The target is tail tubular protein A, with this sequence: MDLLKAVNLILPALGEHPVTRVDRKHPTLAVIMPVIENKVDTALMRGWWFNEFRTTLYPDSEQGIFVPTDTLAFIPDAEYRGNLRGNRLFNQETMDFMWPSPVSGVIQQRLDFEELPNSVATYVFYDALVQVYLIDIGLENVVSEWKQLAKEGEFLATNEHLRNKRHTTKKSSRYARLRGAMRG

The starting design is a 63-residue minibinder: QSLWDRLSDDQRFFFRTARPILRRAKDNGNEAQFRYFFRLARDFGMDPETFRRLFEEFLEEQQ

Backbone model:
Amino acid sequence: MDLLKAVNLILPALGEHPVTRVDRKHPTLAVIMPVIENKVDTALMRGWWFNEFRTTLYPDSEQGIFVPTDTLAFIPDAEYRGNLRGNRLFNQETMDFMWPSPVSGVIQQRLDFEELPNSVATYVFYDALVQVYLIDIGLENVVSEWKQLAKEGEFLATNEHLRNKRHTTKKSSRYARLRGAMRG
Amino acid sequence: QSLWDRLSDDQRFFFRTARPILRRAKDNGNEAQFRYFFRLARDFGMDPETFRRLFEEFLEEQQ
């Protein structure tokens, strides 16, 4: 979803004029943009088929493990007893940043608003629009419809996510069947 | 096939976002805000007649 188009719907909803570019020096964009960015990160923290995958991270020559710069989170498998501190994996067994071997886990990629699938972007947009409107204007009847649109977008995004995850795990029909039973 | 079903994703996105504001603008007699969103519709690929028909249908559904 185009960010400039999204901003140029939010600004008129607040009674302001559209802009030709997204410039943080604009006082209202200074409020809008952090809200969009926060809603993007919050949505991505749920873990989706497009930003969450299993990976193995490898120690460097100094035995430290660093995550890629676009990492939202890394959750090592429980056996490793690690947690991310900044961009570096902390070892809870040794109480330092030293790793004798690779660490497997789940990584979540951070993406920009324009990189989101349309279903997720729609969800994020209406969630952000509601929050910005409440901050700048307050609670009014118009907010109710946008809240409903956010719920519809979230529902569509969840359905798309489940379809894509089912495709990813389709290699084992027994495994897919067990997953379906645990969800029903 | 309804007019809504023939819209592009951008056209639907614009109209769903704008319609509660447009309803309020009409109820309050805010012609400037109405004209502003009417012009903004073109940036989302929505022609004036399509926009007018969708809004009229929306108002009828609210009655």
């Amino acid at each position: 979803m185009d960010l400039l188009k999204a901003v140029n719907l939010i600004l008129p909803a607040l009674g302001e004029h559209p802009v030709t570019r997204v410039d943080r020096k604009h006082p209202t964009l200074a409020v809008i943009m952090p809200v969009i960015e926060n809603k993007v990160d919050t949505a991505l923290m749920r873990g989706w088929w497009f930003n969450e995958f299993r990976t193995t991270l490898y120690p460097d020559s100094e035995q430290g493990i660093f995550v890629p710069t676009d990492t939202l989170a890394f959750i090592p498998d429980a056996e490793y007893r690690g947690n991310l501190r900044g961009n570096r994996l902390f070892n809870q067994e040794t109480m330092d940043f030293m790793w004798p071997s690779p660490v497997s886990g789940v990584i979540q990629q951070r993406l920009d608003f324009e990189e989101l699938p349309n279903s997720v972007a729609t969800y994020v947009f209406y969630d952000a629009l509601v929050q910005v409107y409440l901050i700048d204007i307050g609670l009014e009847n118009v907010v109710s419809e946008w809240k409903q649109l956010a719920k519809e977008g979230e529902f569509l995004a969840t359905n798309e996510h489940l379809r894509n995850k089912r495709h990813t795990t389709k290699k084992s029909s027994r495994y897919a069947r067990l997953r379906g039973a645990m969800r029903g | 096939q309804s007019l809504w079903d023939r819209l592009s994703d951008d056209q639907r996105f614009f109209f769903r976002t704008a319609r509660p504001i447009l309803r309020r603008a009409k109820d309050n007699g805010n012609e400037a805000q109405f004209r502003y969103f009417f012009r903004l519709a073109r940036d989302f690929g929505m022609d004036p007649e399509t926009f007018r028909r969708l809004f009229e249908e929306f108002l009828e559904e609210q009655q």

All structures and binding outcomes described here are computed predictions, and none is an experimental measurement.

The first round makes two mutations in the binder's second helix, Phe37Ile and Leu40Phe. Both original residues rest against the target's Pro12. The variant ranks lower than the starting design, which remains the reference, meaning the best design so far. Phe40 spreads over target Asn8, Leu9, Pro12 and Pro18, but Ile37 has no lasting contact with the target. The shorter, branched isoleucine may fail to reach the proline, or the new ring may crowd its neighbours.

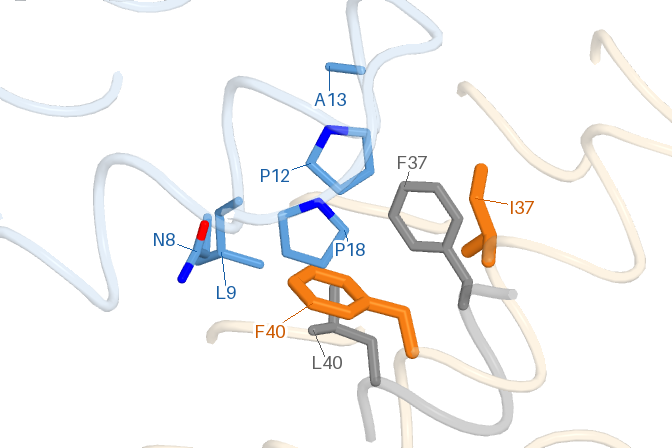
Leu40Phe and Phe37Ile near target Asn8, Leu9, Pro12 and Pro18, with old side chains in gray, new ones in orange and target residues in blue. In every panel, a dashed line is a polar contact in that particular model; the description keeps to bonds found in a majority of the models.

Round two pairs Pro20His with Leu40His. Pro20, in the first helix, nestles against target Val142, Glu145 and Trp146, while Leu40 meets target Pro12. The pair is predicted to be severely damaging and is dropped. The variant cannot be placed reliably on the target, so there are no new contacts to inspect. Plausibly, polar histidine rings are poor substitutes for nonpolar packing groups.

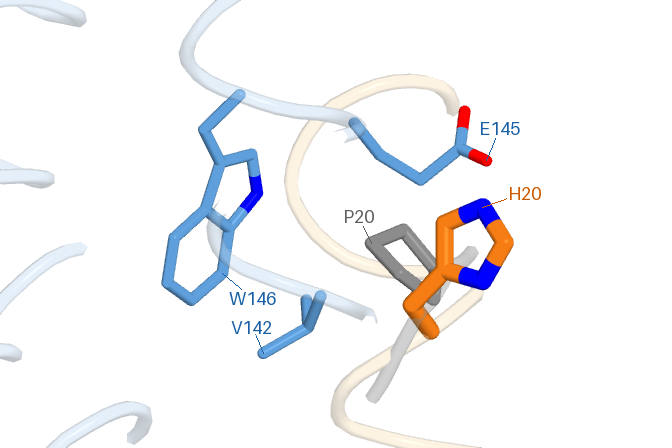
Pro20His beside target Val142, Glu145 and Trp146.

Next come Ile21Val and Phe44Leu. Ile21 lies against target Ala13 and Trp146, and Phe44 against target Lys5 and Leu9. These mutations are predicted to be tolerated, with no clear gain, so the reference stands. Val21 keeps both partners, whereas Leu44 loses its hold on the target. This suggests that a smaller branched residue can serve at 21, and that the contacts at 44 contribute little.

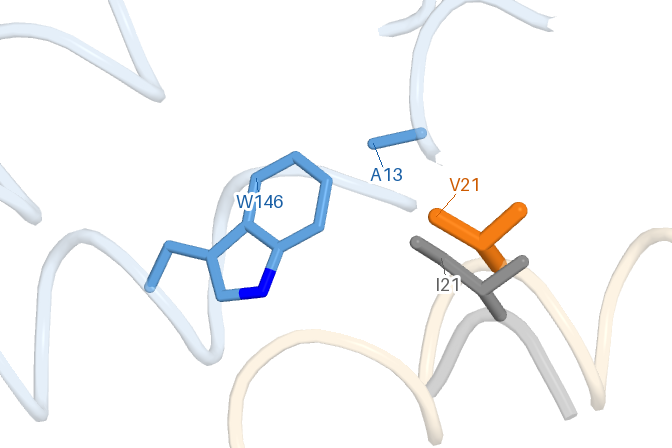
Ile21Val with target Ala13 and Trp146.

Round four introduces Phe37Tyr and Phe55Leu. Phe37 leans on target Pro12, and Phe55, in the third helix, has no regular partner on the target. The variant is expected to be a stronger binder and becomes the reference, carrying both mutations forward. Tyr37 still covers Pro12, and its hydroxyl allows hydrogen bonds to the target backbone at Pro12 and Ala13. Leu55 stays out of the interface. The tyrosine is thus the likelier source of the gain, though an effect of Leu55 on the binder's fold cannot be excluded.

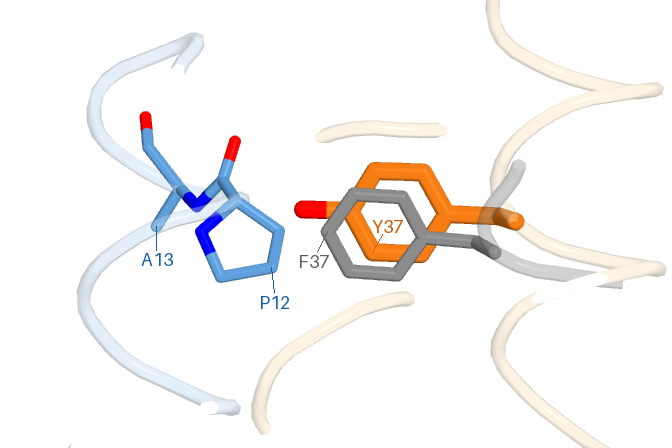
Phe37Tyr next to target Pro12 and Ala13.

Round five combines Arg16Lys and Leu40Phe, whose original side chains touch target Leu149 and Pro12, respectively. The design ranks far lower and is set aside. Lys16 still meets Leu149, and Phe40 reaches target Asn8 as well as Pro12, but the backbone of binder Phe13 loses a hydrogen bond to target Tyr126. These modest shifts do not explain so large a drop, although phenylalanine at 40 has now appeared in two setbacks.

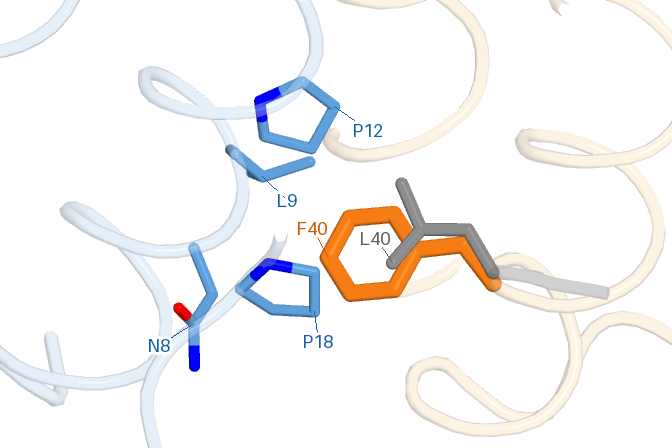
Leu40Phe among target Asn8, Leu9, Pro12 and Pro18.

The sixth round tries Phe13Met and Phe58Thr. Phe13 sits among target Met1, Thr122, Phe125 and Tyr126, and Phe58 touches target Glu145. The ranking is about the same, and the reference is kept. Met13 contacts target Met1, Leu9, Phe125 and Tyr126, while Thr58 falls out of contact. Long, flexible and nonpolar, methionine seems able to fill much the same space as the ring.

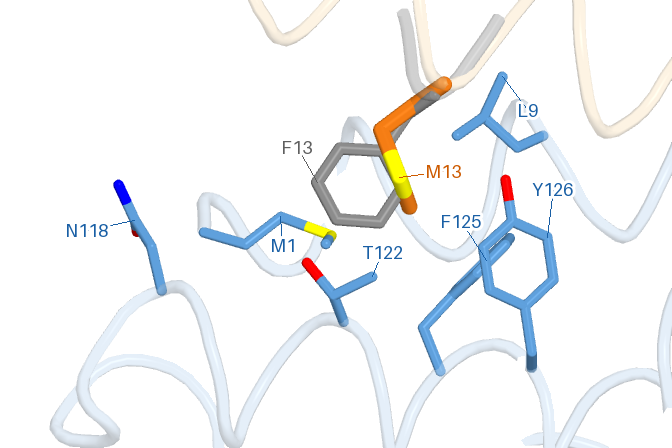
Phe13Met amid target Met1, Leu9, Thr122, Phe125 and Tyr126.

Arg24Leu and Arg53Ala follow. Arg24 forms a hydrogen bond with target Tyr133 and a salt bridge with Glu140, and lies along Val142; Arg53 has no stable target contact. The pair is predicted to diminish binding and is not adopted. Leu24 only grazes target Leu139 and Val142, and Ala53 remains uninvolved. Leucine has neither the reach nor the charged tip of arginine, which probably accounts for the loss.

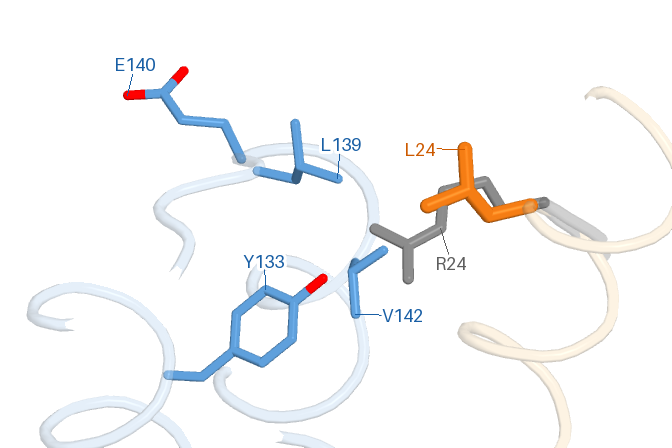
Arg24Leu facing target Tyr133, Leu139, Glu140 and Val142.

In round eight, Leu40Lys and Phe58Tyr replace residues that touch target Pro12 and Glu145, respectively. The result is expected to be a weaker binder, so the reference holds. Tyr58 adds a hydrogen bond to Glu145, but Lys40 merely brushes target Pro18, and binder Phe44 parts from target Lys5 and Asn8. A charge at 40 may disturb the local packing by more than the new bond can repay.

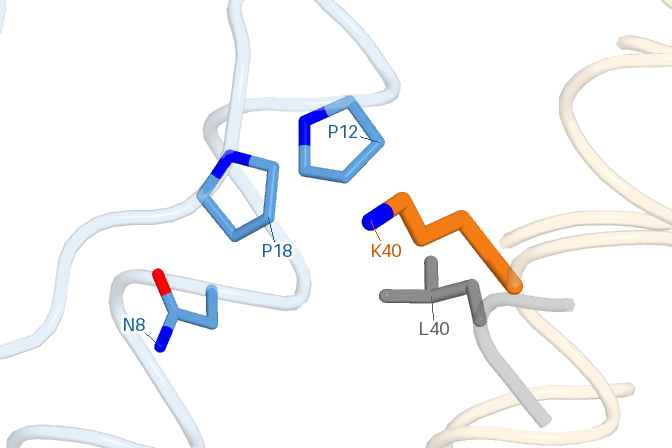
Leu40Lys near target Asn8, Pro12 and Pro18.

Round nine makes Thr17Ile together with the reversion Tyr37Phe. Thr17 hydrogen-bonds to target Tyr126 and, through its own backbone, to Trp146, while Tyr37 bonds to the target backbone at Pro12 and Ala13. The variant ranks far below the reference and is discarded. Ile17 gains nonpolar contacts with target Leu9, Phe125, Leu129 and Trp146, and Phe37 stays on Pro12, but the hydrogen bonds of both positions disappear. Extra hydrophobic contact apparently cannot replace well-placed hydroxyls, though the cost cannot be divided between the two sites.

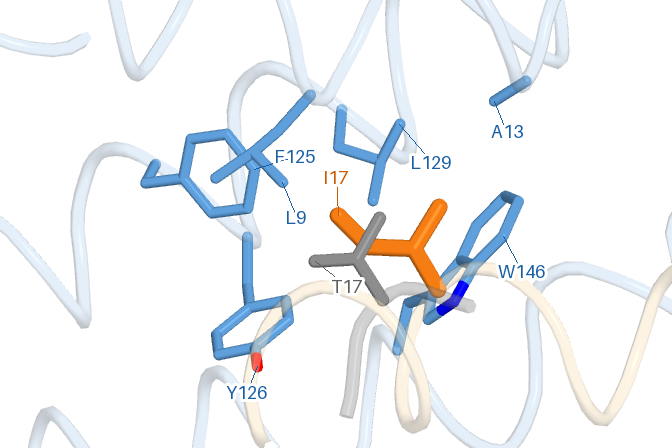
Thr17Ile surrounded by target Leu9, Phe125, Tyr126, Leu129 and Trp146.

The tenth round tests Pro20Asp and Tyr37Leu. Pro20 fits against target Val142, Glu145 and Trp146, and Tyr37 engages target Pro12 and Ala13. The combination is predicted to diminish binding sharply, and neither mutation is kept. Asp20 retains only the Val142 contact and brings its negative charge close to Glu145. Leu37 touches Pro12 without any hydrogen bond. Charge repulsion and the missing hydroxyl are both plausible causes.

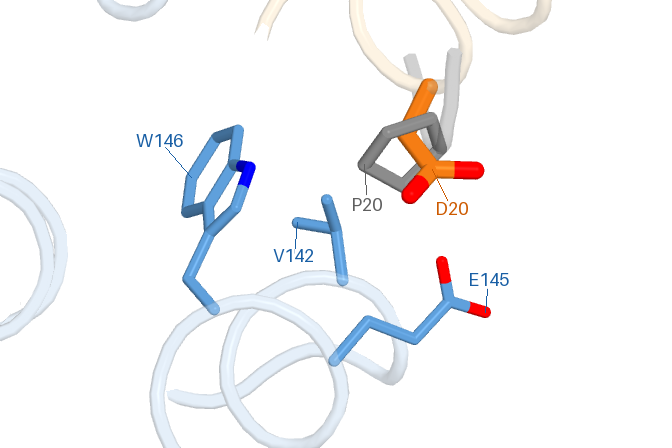
Pro20Asp opposite target Val142, Glu145 and Trp146.

Round eleven brings Phe13Val and Tyr37Glu, exchanging the ring that sits among target Met1, Thr122, Phe125 and Tyr126 and the ring that covers target Pro12. This design is expected to be a much weaker binder, leaving the reference in place. Val13 reaches only Met1 and Phe125, Glu37 hardly meets Pro12, and binder Thr17 loses its bond to Tyr126. Valine is probably too short for its site, and a charged glutamate offers neither a flat ring nor a donor for backbone carbonyls.

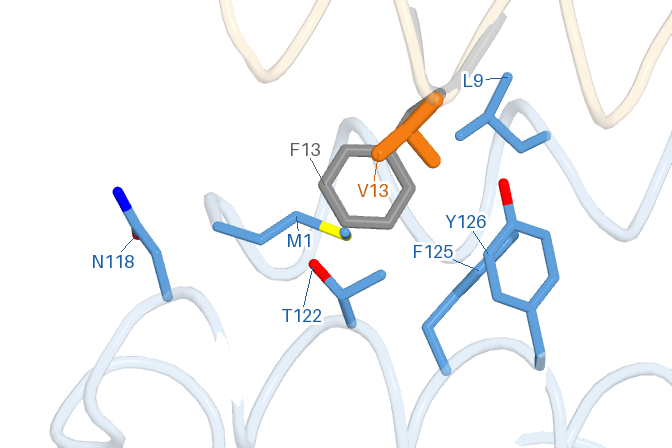
Phe13Val with target Met1, Thr122, Phe125 and Tyr126.

Round twelve alters the first helix with Arg19Gln and Ile21Arg. Arg19 forms a salt bridge with target Glu145, and Ile21 rests on target Ala13 and Trp146. The mutations are predicted to be highly damaging and are left behind. No trustworthy model of the complex emerges, so any explanation rests on general chemistry: glutamine cannot form the salt bridge, and arginine would push a long, charged side chain into a compact nonpolar site.

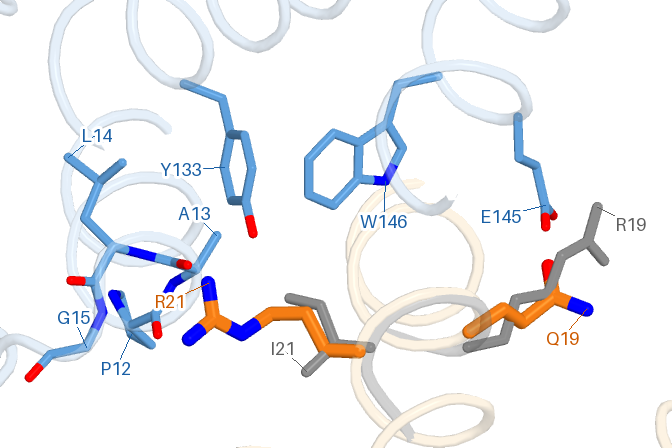
Ile21Arg and Arg19Gln, with the variant laid onto the reference's pose, near target Ala13, Tyr133, Glu145 and Trp146.

Thr17Trp and Phe44Met make up round thirteen. Thr17 hydrogen-bonds to target Tyr126 and Trp146, and Phe44 lies over target Lys5, Asn8 and Leu9. The variant ranks much lower and is not retained. Trp17 presses against target Leu9, Phe125 and Tyr126, bonds to the Leu9 backbone and keeps the link to Trp146, but the hydrogen bond to Tyr126 is gone. Met44 makes no persistent contact. Since losing contact at 44 is tolerated in round three, the bulky tryptophan is the likelier cause.

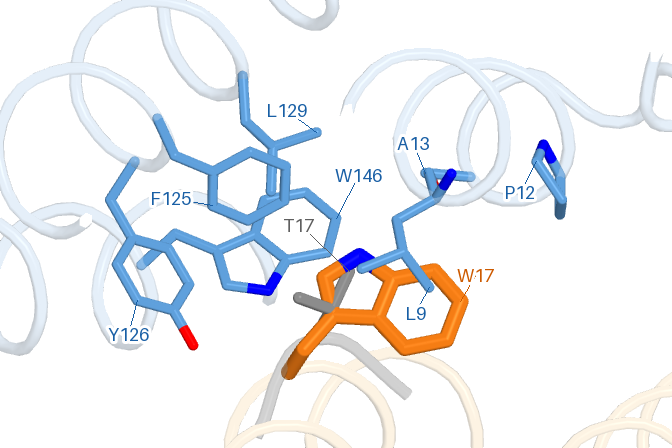
Thr17Trp among target Leu9, Phe125, Tyr126 and Trp146.

Round fourteen joins Phe13Val with Tyr37Leu, at the positions that meet the target's Met1, Thr122, Phe125 and Tyr126 patch and its Pro12 and Ala13. The pair is predicted to diminish binding greatly, and the reference is unchanged. Val13 keeps a backbone hydrogen bond to Tyr126 but packs against only Met1 and Phe125, while Leu37 touches Pro12 without bonding to the target backbone. Both probably cover too little of what the rings cover, although neither mutation is tested alone.

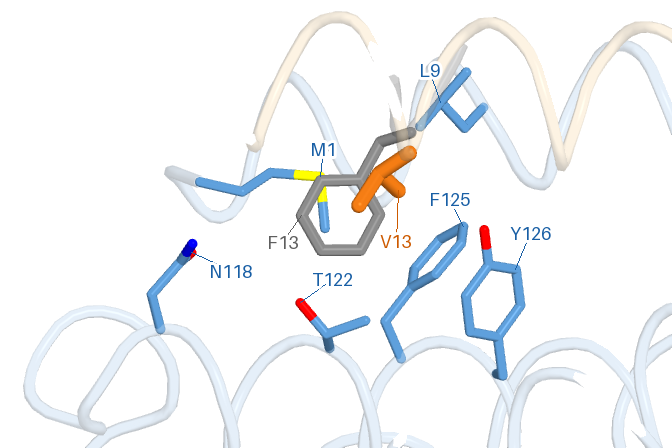
Phe13Val beside target Met1, Leu9, Thr122, Phe125 and Tyr126.

In round fifteen, the mutations are Phe14Val and Ile21Met. Phe14 contacts target Leu9, and Ile21 contacts target Ala13 and Trp146. The design is expected to be a far weaker binder and is dropped. Yet Val14 still touches Leu9, and Met21 keeps both partners and adds target Val142, so the local contacts do not explain the result. Binder Phe13 does lose its contact with target Thr122 and its bond to Tyr126, which may signal a shift in how the helix sits.

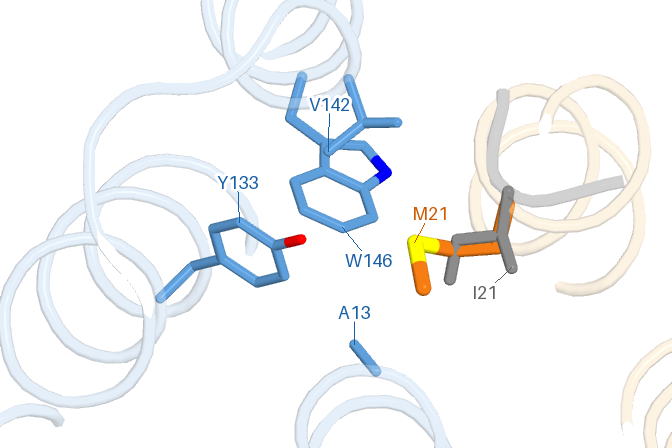
Ile21Met near target Ala13, Tyr133, Val142 and Trp146.

Round sixteen makes Asn28Arg and Tyr36Asp. Asn28 has no consistent target contact, while Tyr36 touches target Pro12 and hydrogen-bonds to the backbone of Glu16. The pair is predicted to boost binding, and both mutations enter the reference. Asp36 sits against target Pro12, His17 and Pro18 and hydrogen-bonds to His17, while Arg28 stays off the interface. Elsewhere, binder Phe13 and Thr17 gain contact with target Leu9, though binder Asp10 loses its salt bridge to target Lys5. A short carboxylate suits a histidine partner and may explain the gain, but an indirect contribution from Arg28 remains possible.

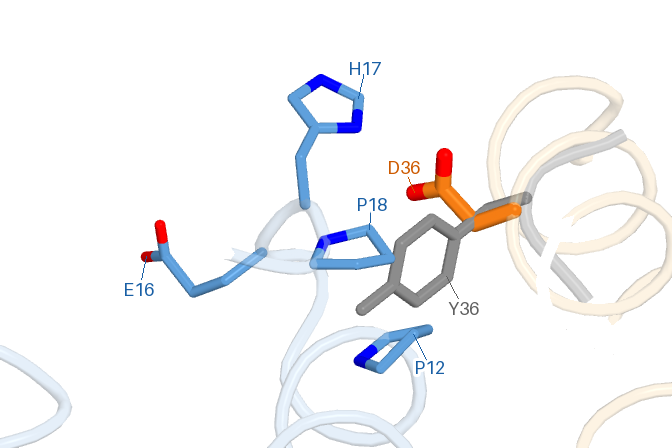
Tyr36Asp, with the old binder laid onto the new pose, beside target Pro12, Glu16, His17 and Pro18.

This last reference is the best design overall and ranks far higher than the start, with a confidently predicted interface. It carries Asn28Arg, Tyr36Asp, Phe37Tyr and Phe55Leu: QSLWDRLSDDQRFFFRTARPILRRAKDRGNEAQFRDYFRLARDFGMDPETFRRLLEEFLEEQQ

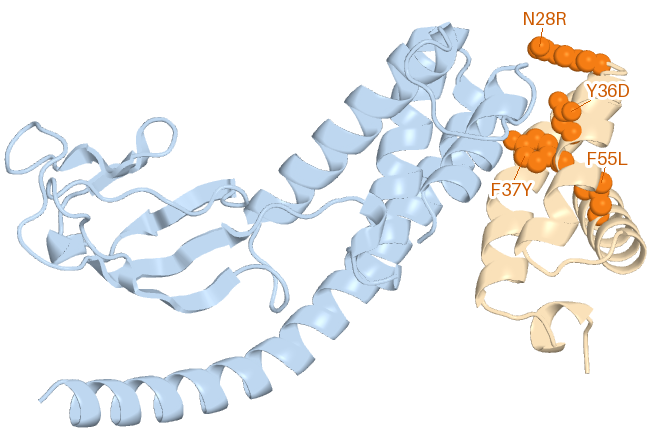
The whole final complex, with the target in pale blue, the binder in pale orange and side chains that differ from the start as orange spheres.

Because every round changes two residues, preferences at single positions are inferences. On the binder's first helix, the predictions favor a large nonpolar residue at 13, phenylalanine or methionine, against target Met1, Phe125 and Tyr126, with Phe14 kept beside it. They favor threonine at 17 to bond with target Tyr126, proline at 20 and isoleucine or valine at 21 against target Trp146, and arginines at 19 and 24 to reach target Glu145 and Tyr133. On the second helix, they favor aspartate at 36 beside target His17, tyrosine at 37 to cover target Pro12 while bonding to the nearby backbone, and leucine at 40. Binder positions 44 and 58 appear less demanding.

The predictions argue against removing the hydroxyl at 17 or 37, shrinking 13 or 14 to valine, lengthening 21, placing an acid next to target Glu145, or putting a ring or a charge at 40. Several variants gain contacts and still rank lower, so this target appears to reward side chains of matching size and well-placed hydrogen bonds more than added bulk.